Binding the SEA domain of mouse transmembrane protease serine 11E

This site poses a mixed chemical problem: a strand offers backbone hydrogen bonds, but positively charged lysines lie among the greasy and aromatic side chains around it. A binder has to accommodate all of them.

The target is the SEA domain of mouse transmembrane protease serine 11E: RTYNYYSTLSFTSDKLYSEFGREASKNFTEMSQRIETMVKHAFHKSPLRGQLVKAHIIKFSKEDDGVLAHMLLIFRIRSTEDPETVHKIIEYVLHEKLKYATGPPNVDPESVKIKKINK

The starting minibinder has 78 residues: MSLAERARELAESLKDEYDTINIMVESPNDITLQLFRGDDVMLFEITSEELFEEIDEALEVEREVEAEEAEESGGGEQ

Computed backbone of the complex, before any changes:
Amino acid sequence: RTYNYYSTLSFTSDKLYSEFGREASKNFTEMSQRIETMVKHAFHKSPLRGQLVKAHIIKFSKEDDGVLAHMLLIFRIRSTEDPETVHKIIEYVLHEKLKYATGPPNVDPESVKIKKINK
Amino acid sequence: MSLAERARELAESLKDEYDTINIMVESPNDITLQLFRGDDVMLFEITSEELFEEIDEALEVEREVEAEEAEESGGGEQ
Repeated sequence: RTYNYYSTLSFTSDKLYSEFGREASKNFTEMSQRIETMVKHAFHKSPLRGQLVKAHIIKFSKEDDGVLAHMLLIFRIRSTEDPETVHKIIEYVLHEKLKYATGPPNVDPESVKIKKINK
Repeated sequence: MSLAERARELAESLKDEYDTINIMVESPNDITLQLFRGDDVMLFEITSEELFEEIDEALEVEREVEAEEAEESGGGEQ
């Protein structure tokens, strides 16, 4: 069974919005791939290893001090697993494992929010 | 129907919801769809027919989140 989660996180980027508007598609694609890879790597090193089916950046939003990434995360949930417990593990991984990611973007782990969305 | 034609149909259905919609066709099986609205940008890479269902899901998620936020604001503190 698969469960869908919507997550937001903040990061700083001078490149994504300083060059943007209608011509910034390449910068957005590059940043999306970096964040997706960072997230996939974090879950690979977690109790949910092998259960992240998809990590996809839905959109970016400009904020006063940075950029908010909006992500769809899809997990395969075992029949023996409680969805509430899985939710807490996802929060833990995003809050605690992303801070060890090396290189840009510099993600603020305290900014991470997550909610389960309709299955 | 081709992926590009289907992407055009999707963009047409979204034209009143977004400020700018951009479609880039790199090849028949490599299409990029961008949706711009205010400070928001969404981007989808379309390489197969199946990805349209995923795009529809992402759009539905976005609409659901926006509706939930509107309910919180419309909670009527005046």

The binder pairs its third strand with the target backbone at Phe60 and lays its second helix against target Tyr6, Ile58 and Ile117. All structures and changes in binding here are computed, not measured. Each candidate makes swaps in the incumbent, the best binder so far, and they carry forward only if it takes over.

Problem: What do p.Asp39Glu, in a loop, and p.Glu64Gln, in the second helix, achieve?

Solution: Binding is about as likely as before, by the model. Glu39 still touches target Lys62 but loses their backbone pairing as the binder shifts. Position 64 hardly engages the target either way.

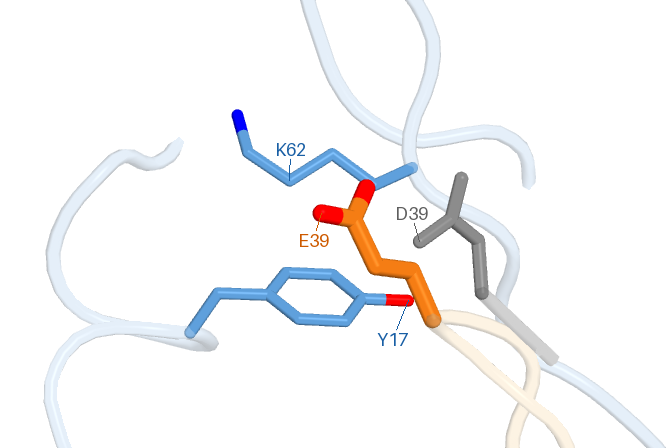
The p.Asp39Glu swap, old side chain gray and new orange, with target Tyr17 and Lys62 in blue. Throughout, dashed lines are the polar contacts of just the one model drawn; the text counts only contacts that most of the models share.

Problem: What if p.Asp39Gly removes that loop side chain?

Solution: The modelled chance of binding holds level. Glycine stops resting against target Lys62 but keeps the backbone hydrogen bonds to it and Tyr17, suggesting that the side chain is dispensable.

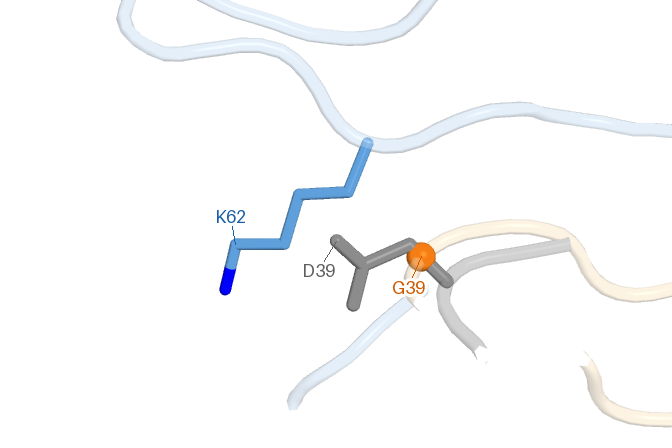
The p.Asp39Gly swap beside target Lys62.

Problem: How do third-strand swaps p.Asp40Glu and p.Val41Leu fare with p.Glu64Gln?

Solution: The model sees little difference. Although the binder shifts, Glu40 preserves the salt bridge to target Lys59, and Leu41 touches target Phe20 and Phe28 where valine touched Phe28 and Phe60. Similar chemistry seems to do similar work.

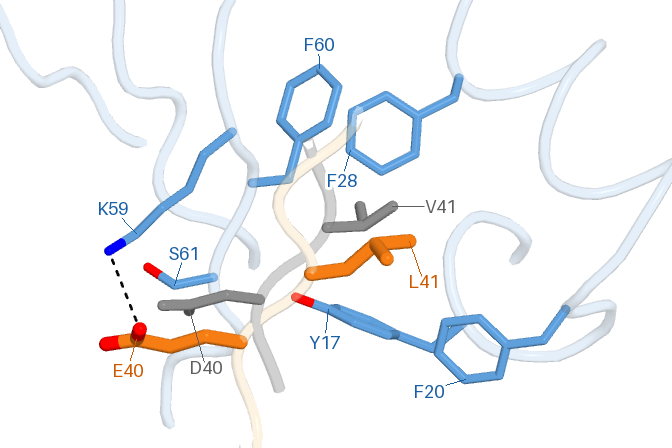
Swaps p.Val41Leu and p.Asp40Glu with target Phe20, Phe28, Lys59 and Phe60.

Problem: What follows from strand swaps p.Phe36His and p.Met42Ile plus helix swap p.Glu62Trp?

Solution: This candidate is far less likely to bind, by the model, and has no reliable placement. Tryptophan cannot reproduce Glu62's salt bridge to target Lys59, and Met42 previously lay against target Ile58 and Lys59. Either change could matter, but no swap is isolated.

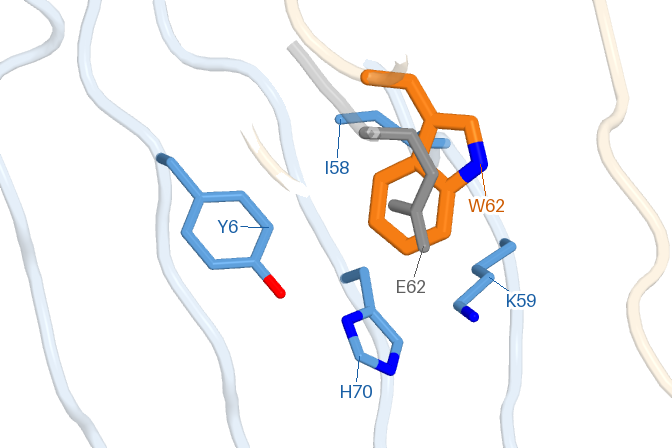
The p.Glu62Trp swap with target Tyr6, Ile58 and Lys59.

Problem: What does p.Val41Gly do alone?

Solution: Predicted binding is essentially unchanged. Valine's packing against target Phe28 and Phe60 disappears, but the backbone bond to Phe60 survives. Binder Phe36 now reaches target Tyr17 and Phe28, perhaps compensating.

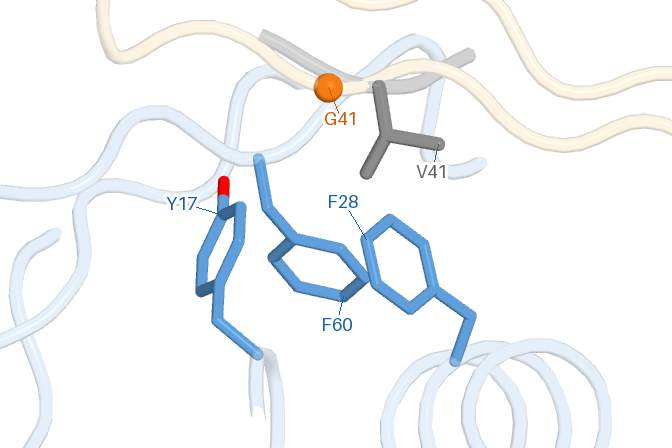
The p.Val41Gly swap with target Tyr17, Phe28 and Phe60.

Problem: How does the third strand take p.Leu43Tyr?

Solution: By the model, binding is probably less likely. Leucine touched target Ser25, whereas tyrosine hydrogen-bonds to target Ser32 and pairs its backbone with Ile58. The binder shifts, so accommodating the ring may cost more than these bonds return.

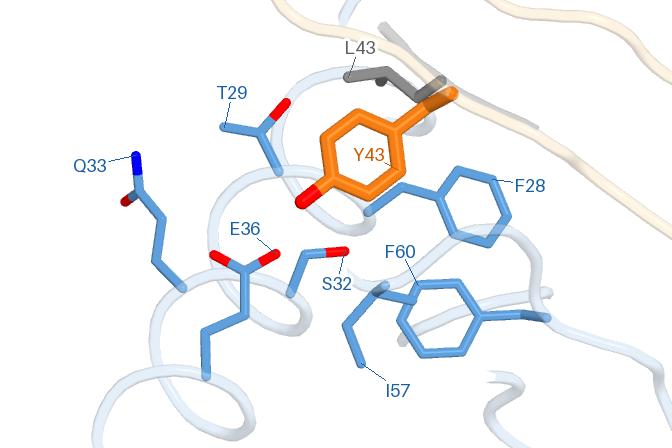
The p.Leu43Tyr swap with target Phe28, Ser32 and Ile57.

Problem: What comes of p.Asp39Tyr with helix swaps p.Val61Ser and p.Glu66Asp?

Solution: Binding becomes far less likely in the model, with no dependable arrangement. Val61 covered target Tyr6, Ile58 and Ile117, a greasy patch that should suit small, polar serine poorly. The other swaps may share the blame.

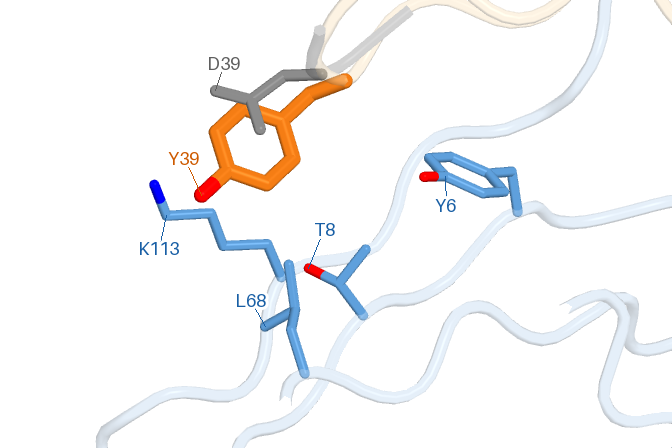
The p.Asp39Tyr swap, old binder overlaid on the new pose, with target Tyr6, Thr8, Leu68 and Lys113.

Problem: Where do p.Gln34Tyr, in the second strand, and p.Glu64His lead?

Solution: The model finds this candidate much less likely to bind and cannot place it with confidence. Gln34 and Glu64 only grazed target Ser25 and Asn118, respectively, so their contacts do not explain the drop.

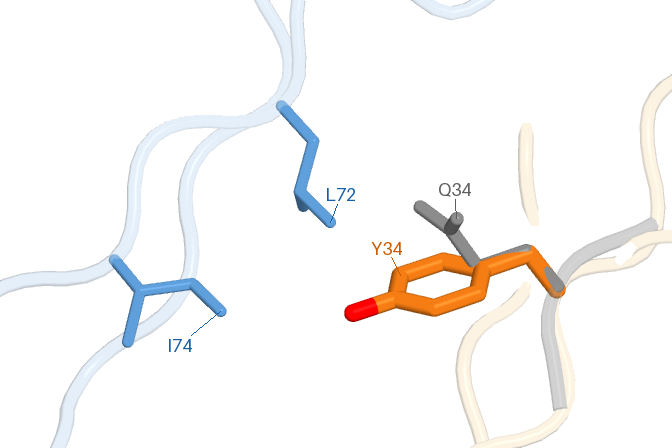
The p.Gln34Tyr swap, old binder overlaid on the new pose, with target Leu72 and Ile74.

Problem: What happens when p.Phe36Ala joins p.Asp40Glu and p.Val41Gly?

Solution: The candidate is more likely to bind, by the model, and becomes the incumbent. Ala36 touches target Ser18 and Phe20, where phenylalanine had no lasting contact, and binder Thr20 and Gln34 also meet Phe20. Glu40 keeps the salt bridge and Gly41 the backbone pairing. Less bulk may let the target loop approach, but credit belongs to the trio.

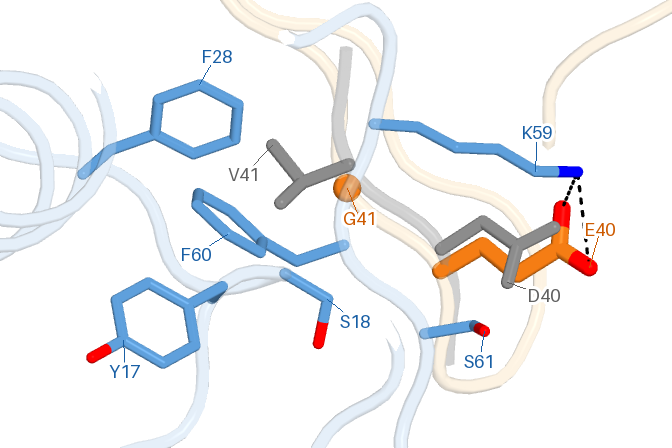
Swaps p.Val41Gly and p.Asp40Glu with target Phe28, Lys59, Phe60 and Ser61.

Problem: How does p.Leu43Asn affect this incumbent?

Solution: Its predicted prospects stay about even. Asparagine, close to leucine in size, keeps the contacts with target Ser25 and Phe28 and adds a hydrogen bond to Ser25, which may only repay the cost of shedding water.

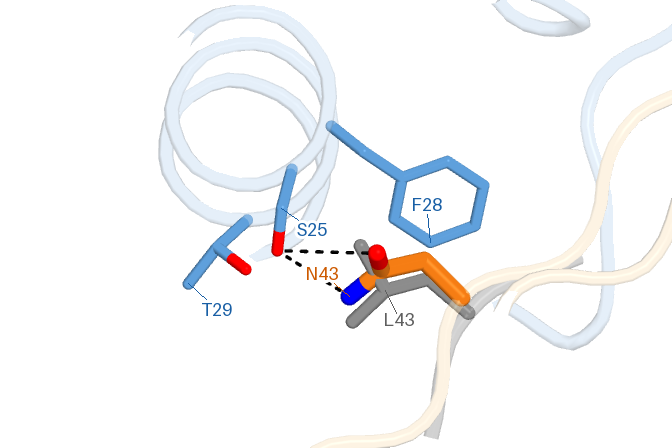
The p.Leu43Asn swap with target Ser25, Phe28 and Thr29.

Problem: What does p.Gly41Trp do to the third strand's interface?

Solution: By the model, binding grows more likely, and this candidate takes over. Where glycine offered only backbone pairing, tryptophan also contacts target Leu16, Tyr17, Ser18, Phe28, Phe60, Ser61 and Lys62. Its broad ring plausibly fills a partly aromatic hollow between loop, helix and strand.

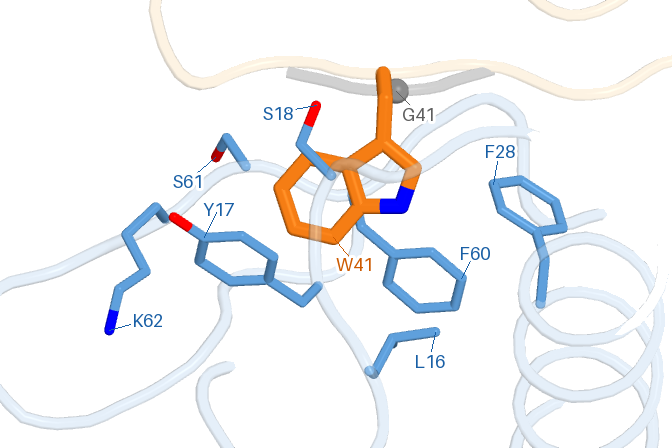
The p.Gly41Trp swap with target Leu16, Tyr17, Phe28 and Phe60.

Problem: What if p.Glu40Asp restores the shorter acid?

Solution: The model makes binding slightly less likely. Aspartate keeps the bridge to target Lys59 and hydrogen-bonds to Ser61, but neighbouring binder Trp41 loses its packing against target Tyr17 and Ser18, a possible cause.

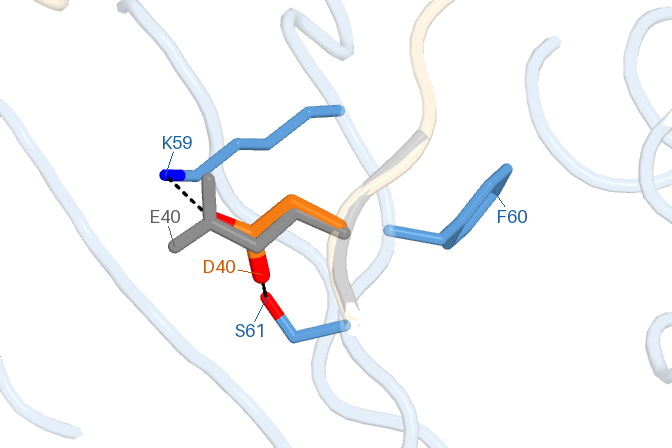
The p.Glu40Asp swap with target Lys59, Phe60 and Ser61.

Problem: How does p.Asp39Gly combine with helix swap p.Ala58Ile?

Solution: Binding is neither more nor less likely, by the model. The new isoleucine meets target His56 and Ile58, where alanine made scant contact, and Gly39 keeps its backbone pairing. Binder Trp41 loses some loop contacts, however, so gains and losses may cancel.

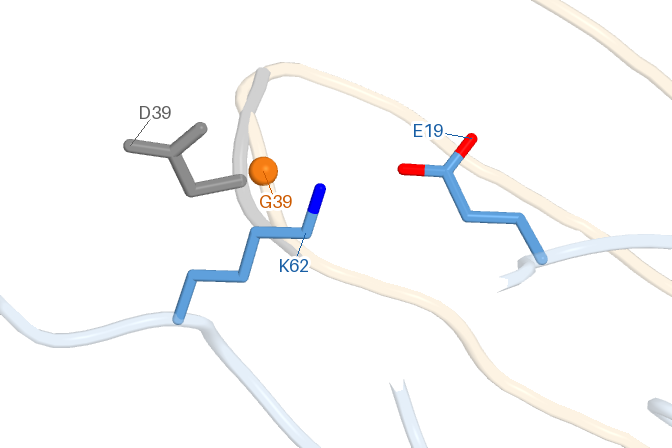
The p.Asp39Gly swap with target Glu19 and Lys62.

Problem: What results from p.Glu40Asp with helix swap p.Val65Gly?

Solution: The pair leaves the design far less likely to bind, by the model, and its placement uncertain. Since p.Glu40Asp alone costs little, suspicion falls on Gly65, which removes valine's contact with target Tyr6 and may loosen the helix.

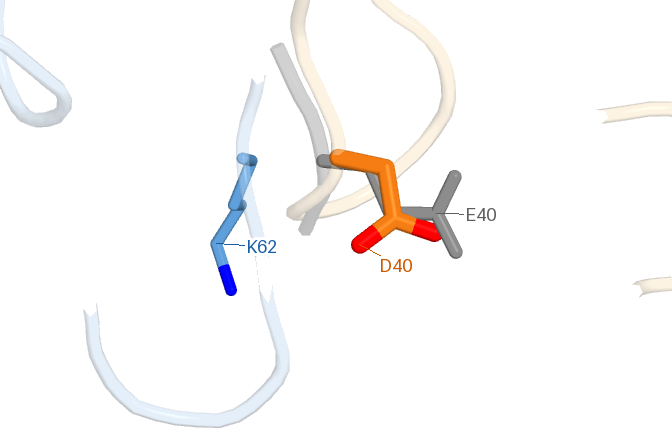
The p.Glu40Asp swap, old binder overlaid on the new pose, with target Lys62.

Problem: What does shortening an amide through p.Gln34Asn do?

Solution: It lowers the modelled likelihood of binding. Asparagine still touches target Phe20 but lacks glutamine's hydrogen bond to the backbone of target Gly21, presumably for want of reach.

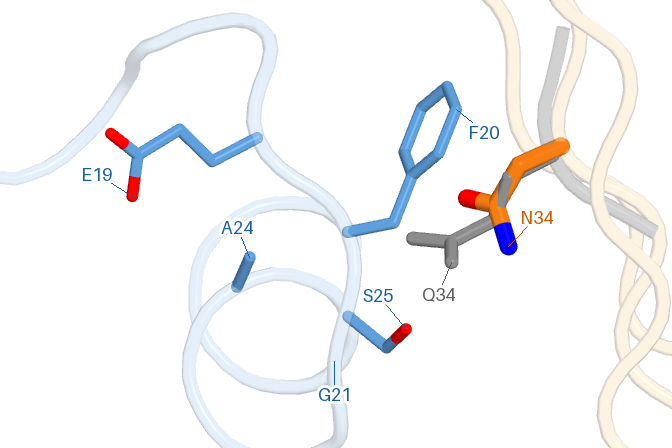
The p.Gln34Asn swap with target Phe20 and Gly21.

Problem: How do p.Glu40Asp and p.Leu43Asn behave together?

Solution: The model rates this candidate more likely to bind, and both swaps carry forward. Asp40 and Asn43 add hydrogen bonds to target Ser61 and Ser25, respectively. Target Lys59 gains a salt bridge with binder Glu66 and no longer sits close to the positive binder Arg37. Neither swap helped alone, so the benefit appears to depend on context.

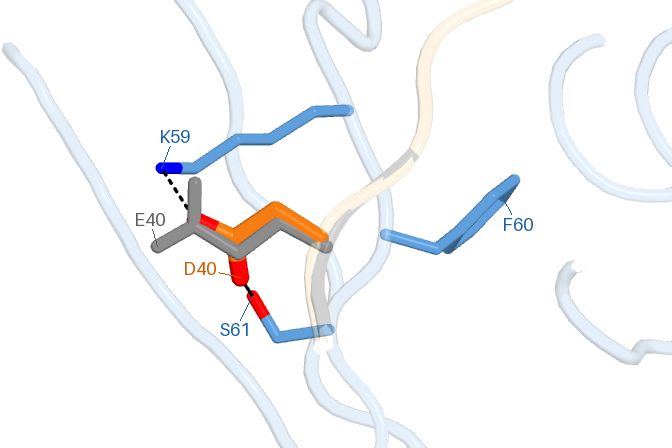
The p.Glu40Asp swap beside target Lys59, Phe60 and Ser61.

Problem: What does p.Asn22Leu change in the first strand?

Solution: Binding remains about equally likely in the model, so the incumbent stays. Both side chains lie against target Phe20, and extra greasiness apparently adds little there.

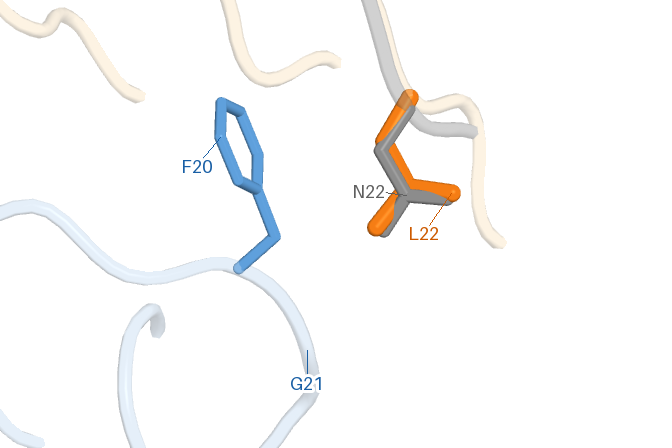
The p.Asn22Leu swap with target Phe20 and Gly21.

The best design overall carries p.Phe36Ala, p.Val41Trp and p.Leu43Asn and is far more likely to bind than the start, by the model: MSLAERARELAESLKDEYDTINIMVESPNDITLQLARGDDWMNFEITSEELFEEIDEALEVEREVEAEEAEESGGGEQ

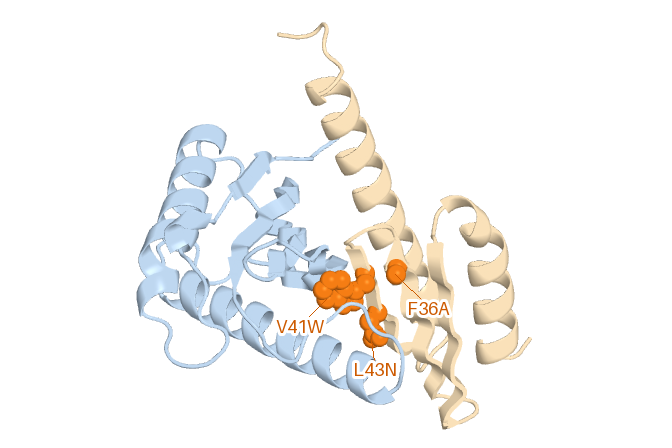
The final complex, target pale blue and binder pale orange, with side chains that differ from the start as orange spheres.

For this target, the predictions favor backbone pairing with its Phe60 and Lys62, and a large aromatic at binder position 41 alongside a small residue at 36. They favor Gln34 reaching the target loop, and Asp40 together with Asn43 for hydrogen bonds to target serines. Binder acids at 40, 62 and 66 surround target Lys59, while hydrophobic Met42, Val61 and Val65 cover the patch around target Tyr6 and Ile58.

The predictions argue against shortening binder Gln34 and probably against tyrosine at 43. With less certainty, since these swaps came in groups, they also discourage bulky aromatics at 34 or 62 and replacing the helix valines with serine or glycine.